User: The target is the small subunit of nitrite reductase (NADH) from Bacillales. Where does this antibody Fv sit on it?

Target: MSVTREMVKVMRLEELKPQIGKEVRVGDESVALFRLSNGEVRAVSNRCPHKNGPLAEGIVSGEFVFCPLHDWKISLTTGEVQKPDDGCIQTYETAVIDGYVYIGGLKEHEKHHPDR

Starting Fv: VH: QVQLVESGGGVVRPGRSLRLSCAASGFTLSDYMNNWVRQAPGKGLEWVAYIDLLGTKKYYRDSVKGRFTISRDDSKNTLYLQMNSLRTEDTAVYYCARETPIDFFNEDKEPGMDVWGLGTTVTVSS VL: DIVMTQSPLSLSVTPGEPASISCRSSQSLKNIFGFILLDWYLQKPGHSPQLLIYLASKRASGVPDRFSGSGSGTEYTLKISRVEAEDVGVYYCMQSLEVPLTFGQGTKLEIK

The predicted pose of the binder on its target:
């Protein structure tokens, strides 16, 4: 198994306000960043599985984001859409180092099939 | 002013140990990923080991795994390679190299191994 | 492991003439973000390696514009539009997508 080591520095942590998502474009990817109320950072694909709603604009509650188009509830930790809806989104590794946010490679649990 | 200086090389018999040091000046090692790369006489470059920005994830080429340990002392701004159970095939010049990560919001930084030391020679012979 | 294969392994060039060095990878070097994690390094005789090209095509600071990198997928090329005497040395491609990081065998450039 290959081990992906890429970490990309994307912004200062202070620019990522708690519970307010922020879109960043990292190369070819549109990524939604979130700073949860407990201070943890999450990075997911900015495209909701249903009609590509912009997840960075969604309401955050706990570890979940609600897609602004149709309120699909999606875990920011696993990328899984919660019942009764179905699907998943890509999640990314994150780190905060010296006040900067980094985005890394795919999290292992995001290998869920994305085409639902 | 930015530089890396390796030390600790020498001539040893197989099975013995050496500790290489790489002292950084003009920059902070923990802002970068850090690598050891070696070059056997008359041969090409061969990556040996890498330590991440946090100093917690460490990776090795298979031929040195279990024998070599990369580490970093942030208070001394120094990278180390502890080399145990040395073999004749470990004979090489050993370089340390800082590796700049991709910085999407600071275009002045260029990713890659942008600063290398001058190297320290390790010779393993009976 | 990603195998990096360079050709030619040795190149003799008349000053002022172009040179081209190929590097082939055993798999794509594009990461999930679309960055191509291929570098080119030059090792001049008696010196440490120096970074020439990063992200397949971007010149490092201080590298003359006669050097250019290109490629995608599994095939990459370093070109020197007009070789100068100071370009003598061994050129290495390297992938940094996956551990272990791997270099090509090197291409020795000489002046004839």
């Amino acid at each position: 198994m290959s081990v992906t080591r890429e970490m990309v520095k994307v912004m200062r942590l202070e620019e990522l306000k708690p519970q307010i998502g922020k879109e960043v474009r990292v190369g070819d990817e549109s990524v939604a960043l979130f700073r949860l109320s407990n201070g943890e950072v999450r990075a997911v694909s900015n495209r909701c599985p249903h009609k590509n709603g912009p997840l960075a604009e969604g309401i955050v509650s706990g570890e979940f984001v609600f897609c602004p188009l149709h309120d699909w509830k999606i875990s920011l930790t696993t990328g899984e859409v919660q019942k009764p809806d179905d699907g998943c989104i890509q999640t990314y590794e994150t780190a905060v180092i010296d006040g900067y946010v980094y985005i890394g490679g795919l999290k292992e649990h995001e290998k869920h099939h994305p085409d639902r | 002013q930015v530089q890396l200086v390796e030390s600790g090389g020498g001539v040893v018999r197989p099975g013995r140990s050496l500790r290489l040091s790489c002292a950084a000046s003009g920059f902070t090692l923990s802002d970068y990923m850090n690598n050891w790369v070696r070059q056997a006489p008359g041969k090409g470059l061969e990556w040996v080991a890498y330590i991440d920005l946090l100093g917690t994830k460490k990776y090795y080429r298979d031929s040195v795994k279990g024998r070599f340990t990369i580490s970093r002392d942030d208070s001394k701004n120094t990278l180390y390679l502890q080399m145990n159970s040395l073999r004749t095939e470990d004979t090489a010049v050993y370089y340390c190299a800082r590796e700049t990560p991709i910085d999407f919001f600071n275009e002045d930084k260029e990713p890659g191994m942008d600063v290398w030391g001058l190297g320290t020679t390790v010779t393993v012979s009976s | 492991d990603i195998v990096m294969t360079q050709s030619p392994l040795s190149l003799s060039v008349t000053p002022g003439e172009p040179a081209s060095i190929s590097c082939r990878s055993s798999q794509s070097l594009k990461n999930i973000f679309g960055f191509i994690l291929l570098d080119w390094y030059l090792q001049k005789p008696g010196h440490s390696p120096q970074l020439l090209i990063y992200l397949a095509s971007k010149r490092a600071s201080g590298v003359p514009d006669r050097f250019s990198g290109s490629g995608s997928g599994t095939e990459y090329t370093l070109k020197i539009s007009r070789v100068e005497a100071e370009d003598v040395g061994v050129y290495y491609c390297m992938q940094s997508l996956e551990v272990p990081l791997t270099f090509g065998q090197g291409t020795k450039l000489e002046i004839k």

Expert: It covers a patch of strands and neighboring loops, including the target's N-terminal stretch. Every structure and binding outcome here is computed rather than measured. Numbering is sequential along each chain, and antibody residues are labelled heavy or light.

User: What does heavy P101V + light N31D do?

Expert: Heavy Pro101 only grazes target Met7, as light Asn31 does target Glu6. The pair is predicted to strengthen binding and becomes the current lead. The valine rests against Met7, and heavy Phe104 gains target Val10 and Val24. Better packing may outweigh the aspartate's repulsion with Glu6, though neither replacement is isolated.

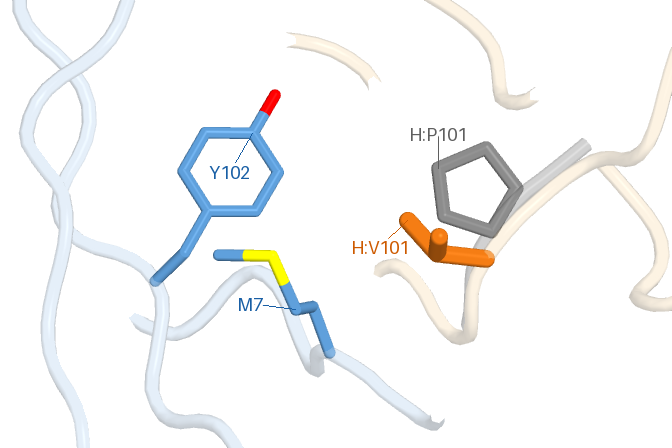
Heavy P101V beside target Met7 and Tyr102, with the old side chain gray, the new one orange and target residues blue. Here and below, any dashes link polar atoms that lie close in one sampled model; the discussion ignores those that don't recur across predictions.

User: And heavy I102D?

Expert: Heavy Ile102 lies against target Val8 and forms a backbone hydrogen bond with target Lys9. This variant is a poorer predicted binder. Both contacts persist, but light Ser96 loses its hydrogen bond to target Arg5. A charge beside nonpolar Val8 is probably costly.

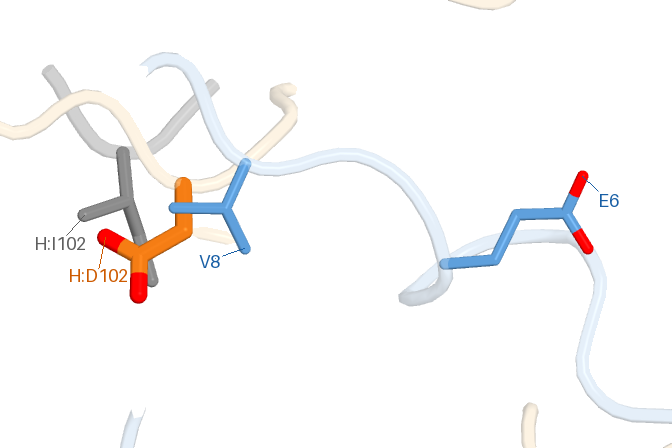
Heavy I102D near target Glu6 and Val8.

User: What about heavy D31H?

Expert: Heavy Asp31 sits near target Asp98, another negative charge. Predicted binding is about unchanged, so the current lead stays. Histidine hydrogen-bonds to Asp98, and heavy Lys57 gains a salt bridge with target Glu93; the contacts do not explain why no benefit follows.

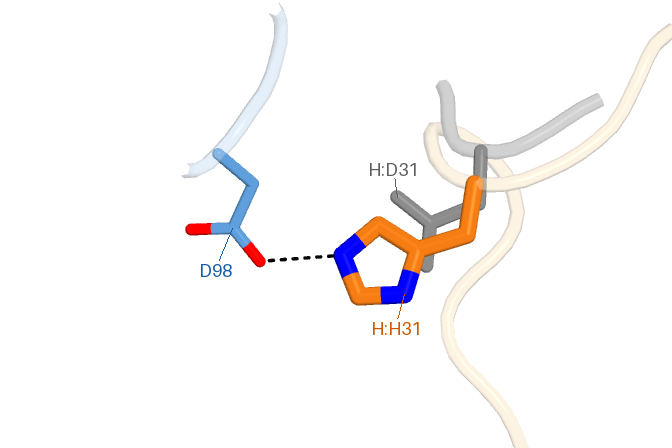
Heavy D31H facing target Asp98.

User: How does heavy D103M + light F33M fare?

Expert: Heavy Asp103 forms a salt bridge with target Lys9. Light Phe33 nestles among target Val8, Val26, Glu29, Tyr92 and Ile103. The variant comes out far behind in the prediction. Its placement is too uncertain to read contacts from, but removing both charge and ring plausibly undermines the interface.

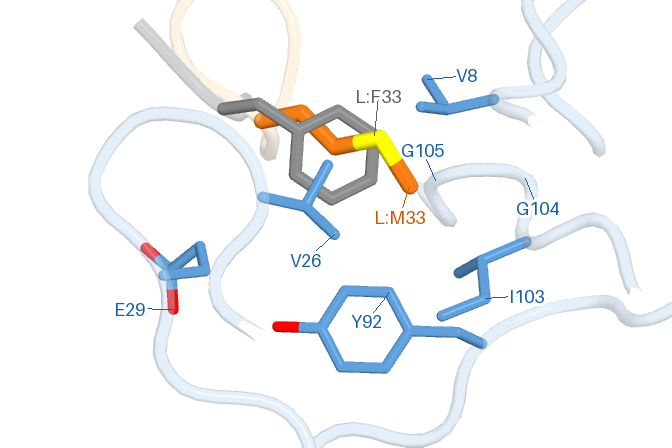
Light F33M, one of the paired replacements, among target Val8, Val26, Tyr92 and Ile103.

User: And light F33M alone?

Expert: Besides filling that pocket, light Phe33 bonds backbone to backbone with target Asp28. The variant underperforms in silico, though less severely than the pair. Methionine keeps that bond but loses target Val8 and Glu29, suggesting the ring fits better. The comparison implies that heavy D103M adds to the pair's damage.

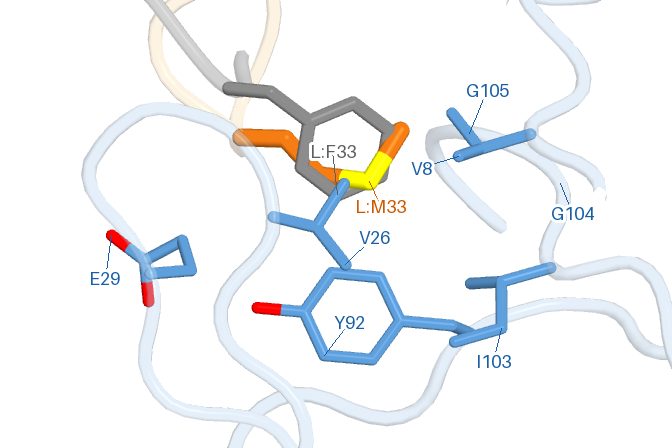
Light F33M with target Val8, Val26, Glu29, Tyr92 and Ile103.

User: What happens with heavy I102P?

Expert: This again replaces the isoleucine touching target Val8, and it is predicted to weaken binding. Proline keeps the backbone bond to target Lys9 but loses Val8, while heavy Phe104 loses target Val8, Val10 and Val24. Taken with the aspartate result, this suggests the position needs both nonpolar character and a suitable shape.

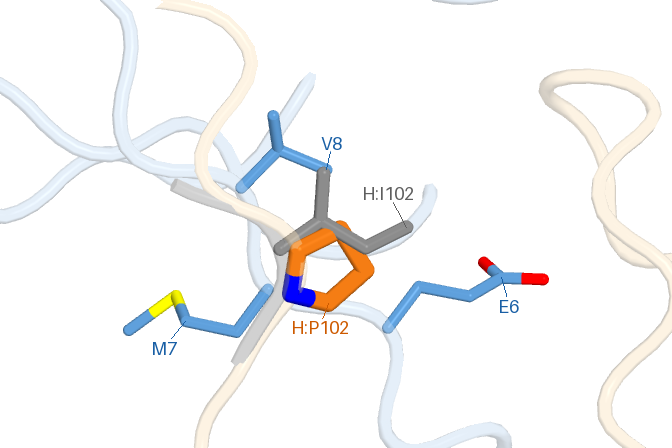
Heavy I102P alongside target Glu6, Met7 and Val8.

User: How about light I32V + light L37D?

Expert: Light Ile32 contacts target Tyr92, Gly105 and Leu106, while light Leu37 just brushes target Glu6. The variant comes out level in the prediction and is not kept. Valine retains only Leu106, aspartate sits near the like-charged Glu6, and heavy Phe105 gains target Arg12. These changes may be minor or may offset one another.

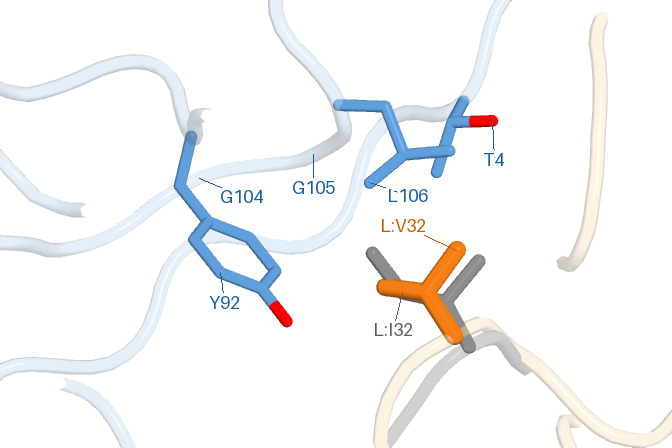
Light I32V near target Tyr92, Gly105 and Leu106.

User: What does heavy F105Y do?

Expert: Heavy Phe105 leans on target Val10, Met11 and Tyr100. Predicted binding hardly moves, so phenylalanine stays. Tyrosine keeps Tyr100 and hydrogen-bonds to target Arg12, but gives up Val10 and Met11, while heavy Phe104 loses target Val24. It looks like an even trade.

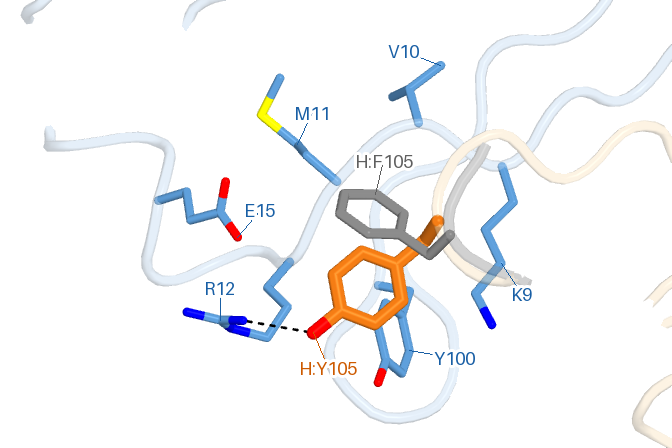
Heavy F105Y with target Val10, Met11, Arg12 and Tyr100.

User: And heavy F104L?

Expert: Heavy Phe104 spreads across target Val8, Val10, Val24, Arg25 and Val26, with a backbone bond to target Lys9. This variant is a far better predicted binder and becomes the current lead. Leucine keeps that bond plus Val8, Val10 and Val26, while heavy Phe105 shifts from Val10 to target Arg12. The contacts alone do not explain so large a gain; perhaps leucine fits among the valines with less strain.

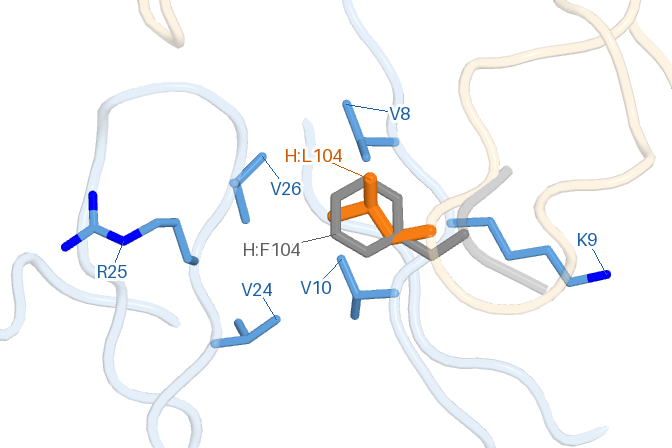
Heavy F104L against target Val8, Val10, Val24, Arg25 and Val26.

User: What about heavy M33L?

Expert: Heavy Met33 lies against target Arg5. The variant performs about equally in silico and is not carried forward. Leucine scarcely reaches Arg5, but hydrogen bonds involving the backbone appear between light Ile32 and target Glu6 and between light Leu97 and Arg5, possibly compensating.

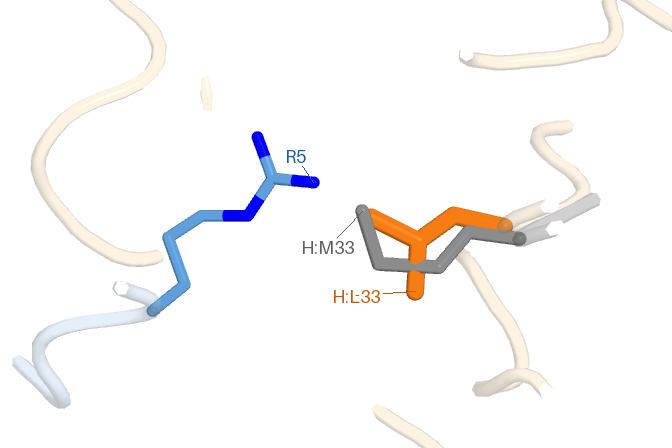
Heavy M33L beside target Arg5.

User: How does light F33I + light E98D compare?

Expert: Light Phe33 occupies its pocket and now also touches target Glu6; light Glu98 hydrogen-bonds to target Ser2. The pair is predicted to weaken binding greatly. Isoleucine keeps the backbone bond to target Asp28 but packs against only Val26 and Tyr92 in the pocket, and the shorter aspartate finds no lasting partner. Losing the ring probably matters, as with methionine, although each replacement's share is unknown.

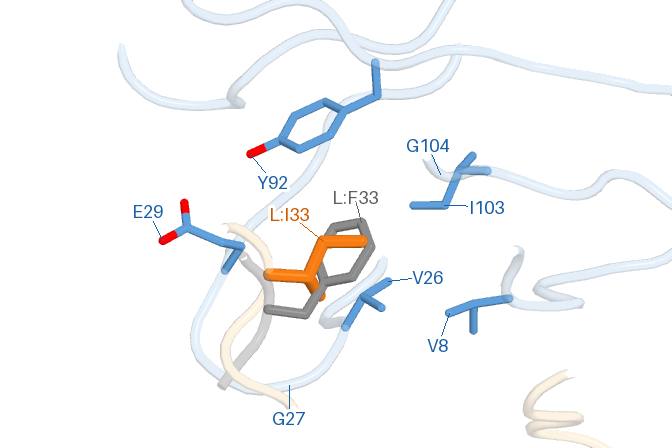
Light F33I among target Val8, Val26, Glu29, Tyr92 and Ile103.

User: What about reversing a charge with heavy E99R?

Expert: Heavy Glu99 forms a salt bridge with target Arg5. The prediction is roughly a tie, leaving the current lead in place. Arginine pairs with target Glu6 instead, which heavy Met33 also contacts. That may balance heavy Tyr50 losing Arg5 and heavy Val101 losing target Met7.

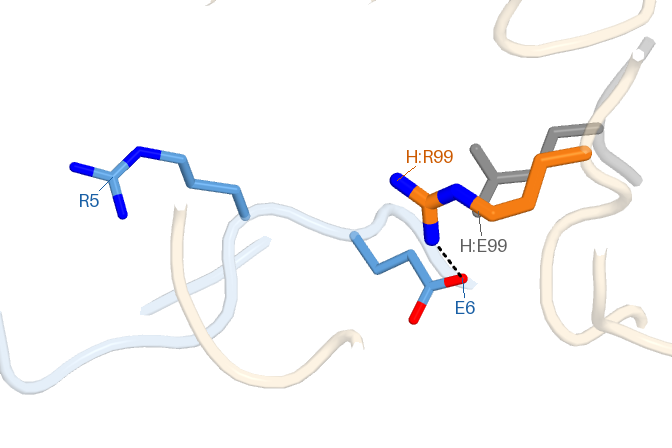
Heavy E99R near target Arg5 and Glu6.

User: And heavy F105Y, now with leucine next door?

Expert: Heavy Phe105 now touches target Arg12 and Tyr100. Predicted binding again stays about the same, and phenylalanine remains. Tyrosine adds target Met11 and a hydrogen bond to Arg12, which may merely replace bonding to water.

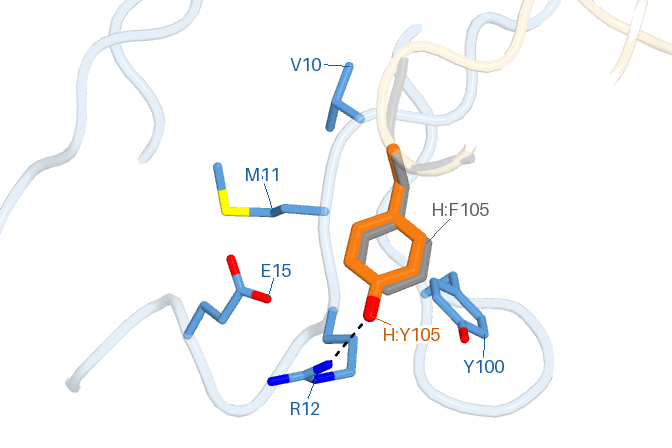
Heavy F105Y beside target Met11, Arg12 and Tyr100.

User: What does light L37K do?

Expert: Light Leu37 makes only glancing contact with target Glu6. The variant outperforms the current lead in silico and replaces it. Lysine itself just skims target Arg5, but light Ile32 gains packing and a backbone hydrogen bond with Glu6, and light Leu97 bonds to the Arg5 backbone. Those bonds also appear with heavy M33L without benefit, so they are an incomplete explanation. Positive charge might ease repulsion between light Asp31 and Glu6, a tentative idea since aspartate here is tolerated alongside light I32V.

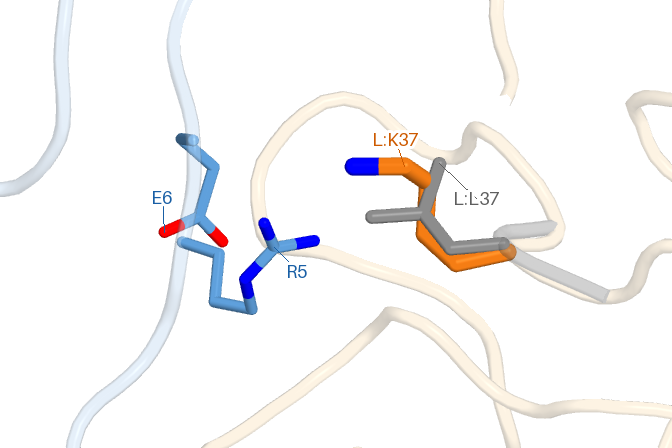
Light L37K near target Arg5 and Glu6.

User: Which design is best overall, and what does this target want?

Expert: The variant with heavy P101V + heavy F104L + light N31D + light L37K, a far better predicted binder than the start, with a confidently modelled interface.

Its sequence: VH: QVQLVESGGGVVRPGRSLRLSCAASGFTLSDYMNNWVRQAPGKGLEWVAYIDLLGTKKYYRDSVKGRFTISRDDSKNTLYLQMNSLRTEDTAVYYCARETVIDLFNEDKEPGMDVWGLGTTVTVSS VL: DIVMTQSPLSLSVTPGEPASISCRSSQSLKDIFGFIKLDWYLQKPGHSPQLLIYLASKRASGVPDRFSGSGSGTEYTLKISRVEAEDVGVYYCMQSLEVPLTFGQGTKLEIK

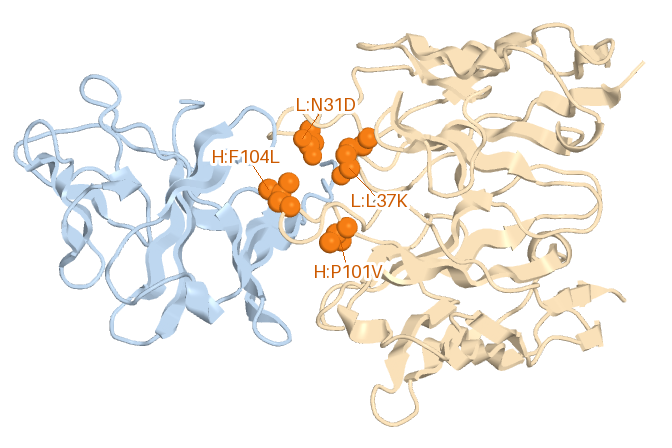
The final complex, with the target pale blue, the binder pale orange and side chains that differ from the start as orange spheres.

The predictions favor well-fitted nonpolar side chains on the target's strands: heavy Ile102 against target Val8, leucine rather than phenylalanine at heavy 104 among the target's valines, and the ring of light Phe33 in the pocket lined by target Val26, Tyr92 and Ile103. Backbone bonds to target Lys9 and Asp28 accompany that packing, and the heavy Asp103 salt bridge appears worth keeping.

Near the target's N-terminal stretch, they favor lysine at light 37 and, as a pair, heavy Val101 with light Asp31. Heavy positions 31, 33, 99 and 105 tolerate the replacements tried, but new polar contacts there bring no clear predicted gain. The predictions argue against aspartate or proline at heavy 102, and against giving up the ring at light 33, especially together with the charge at heavy 103.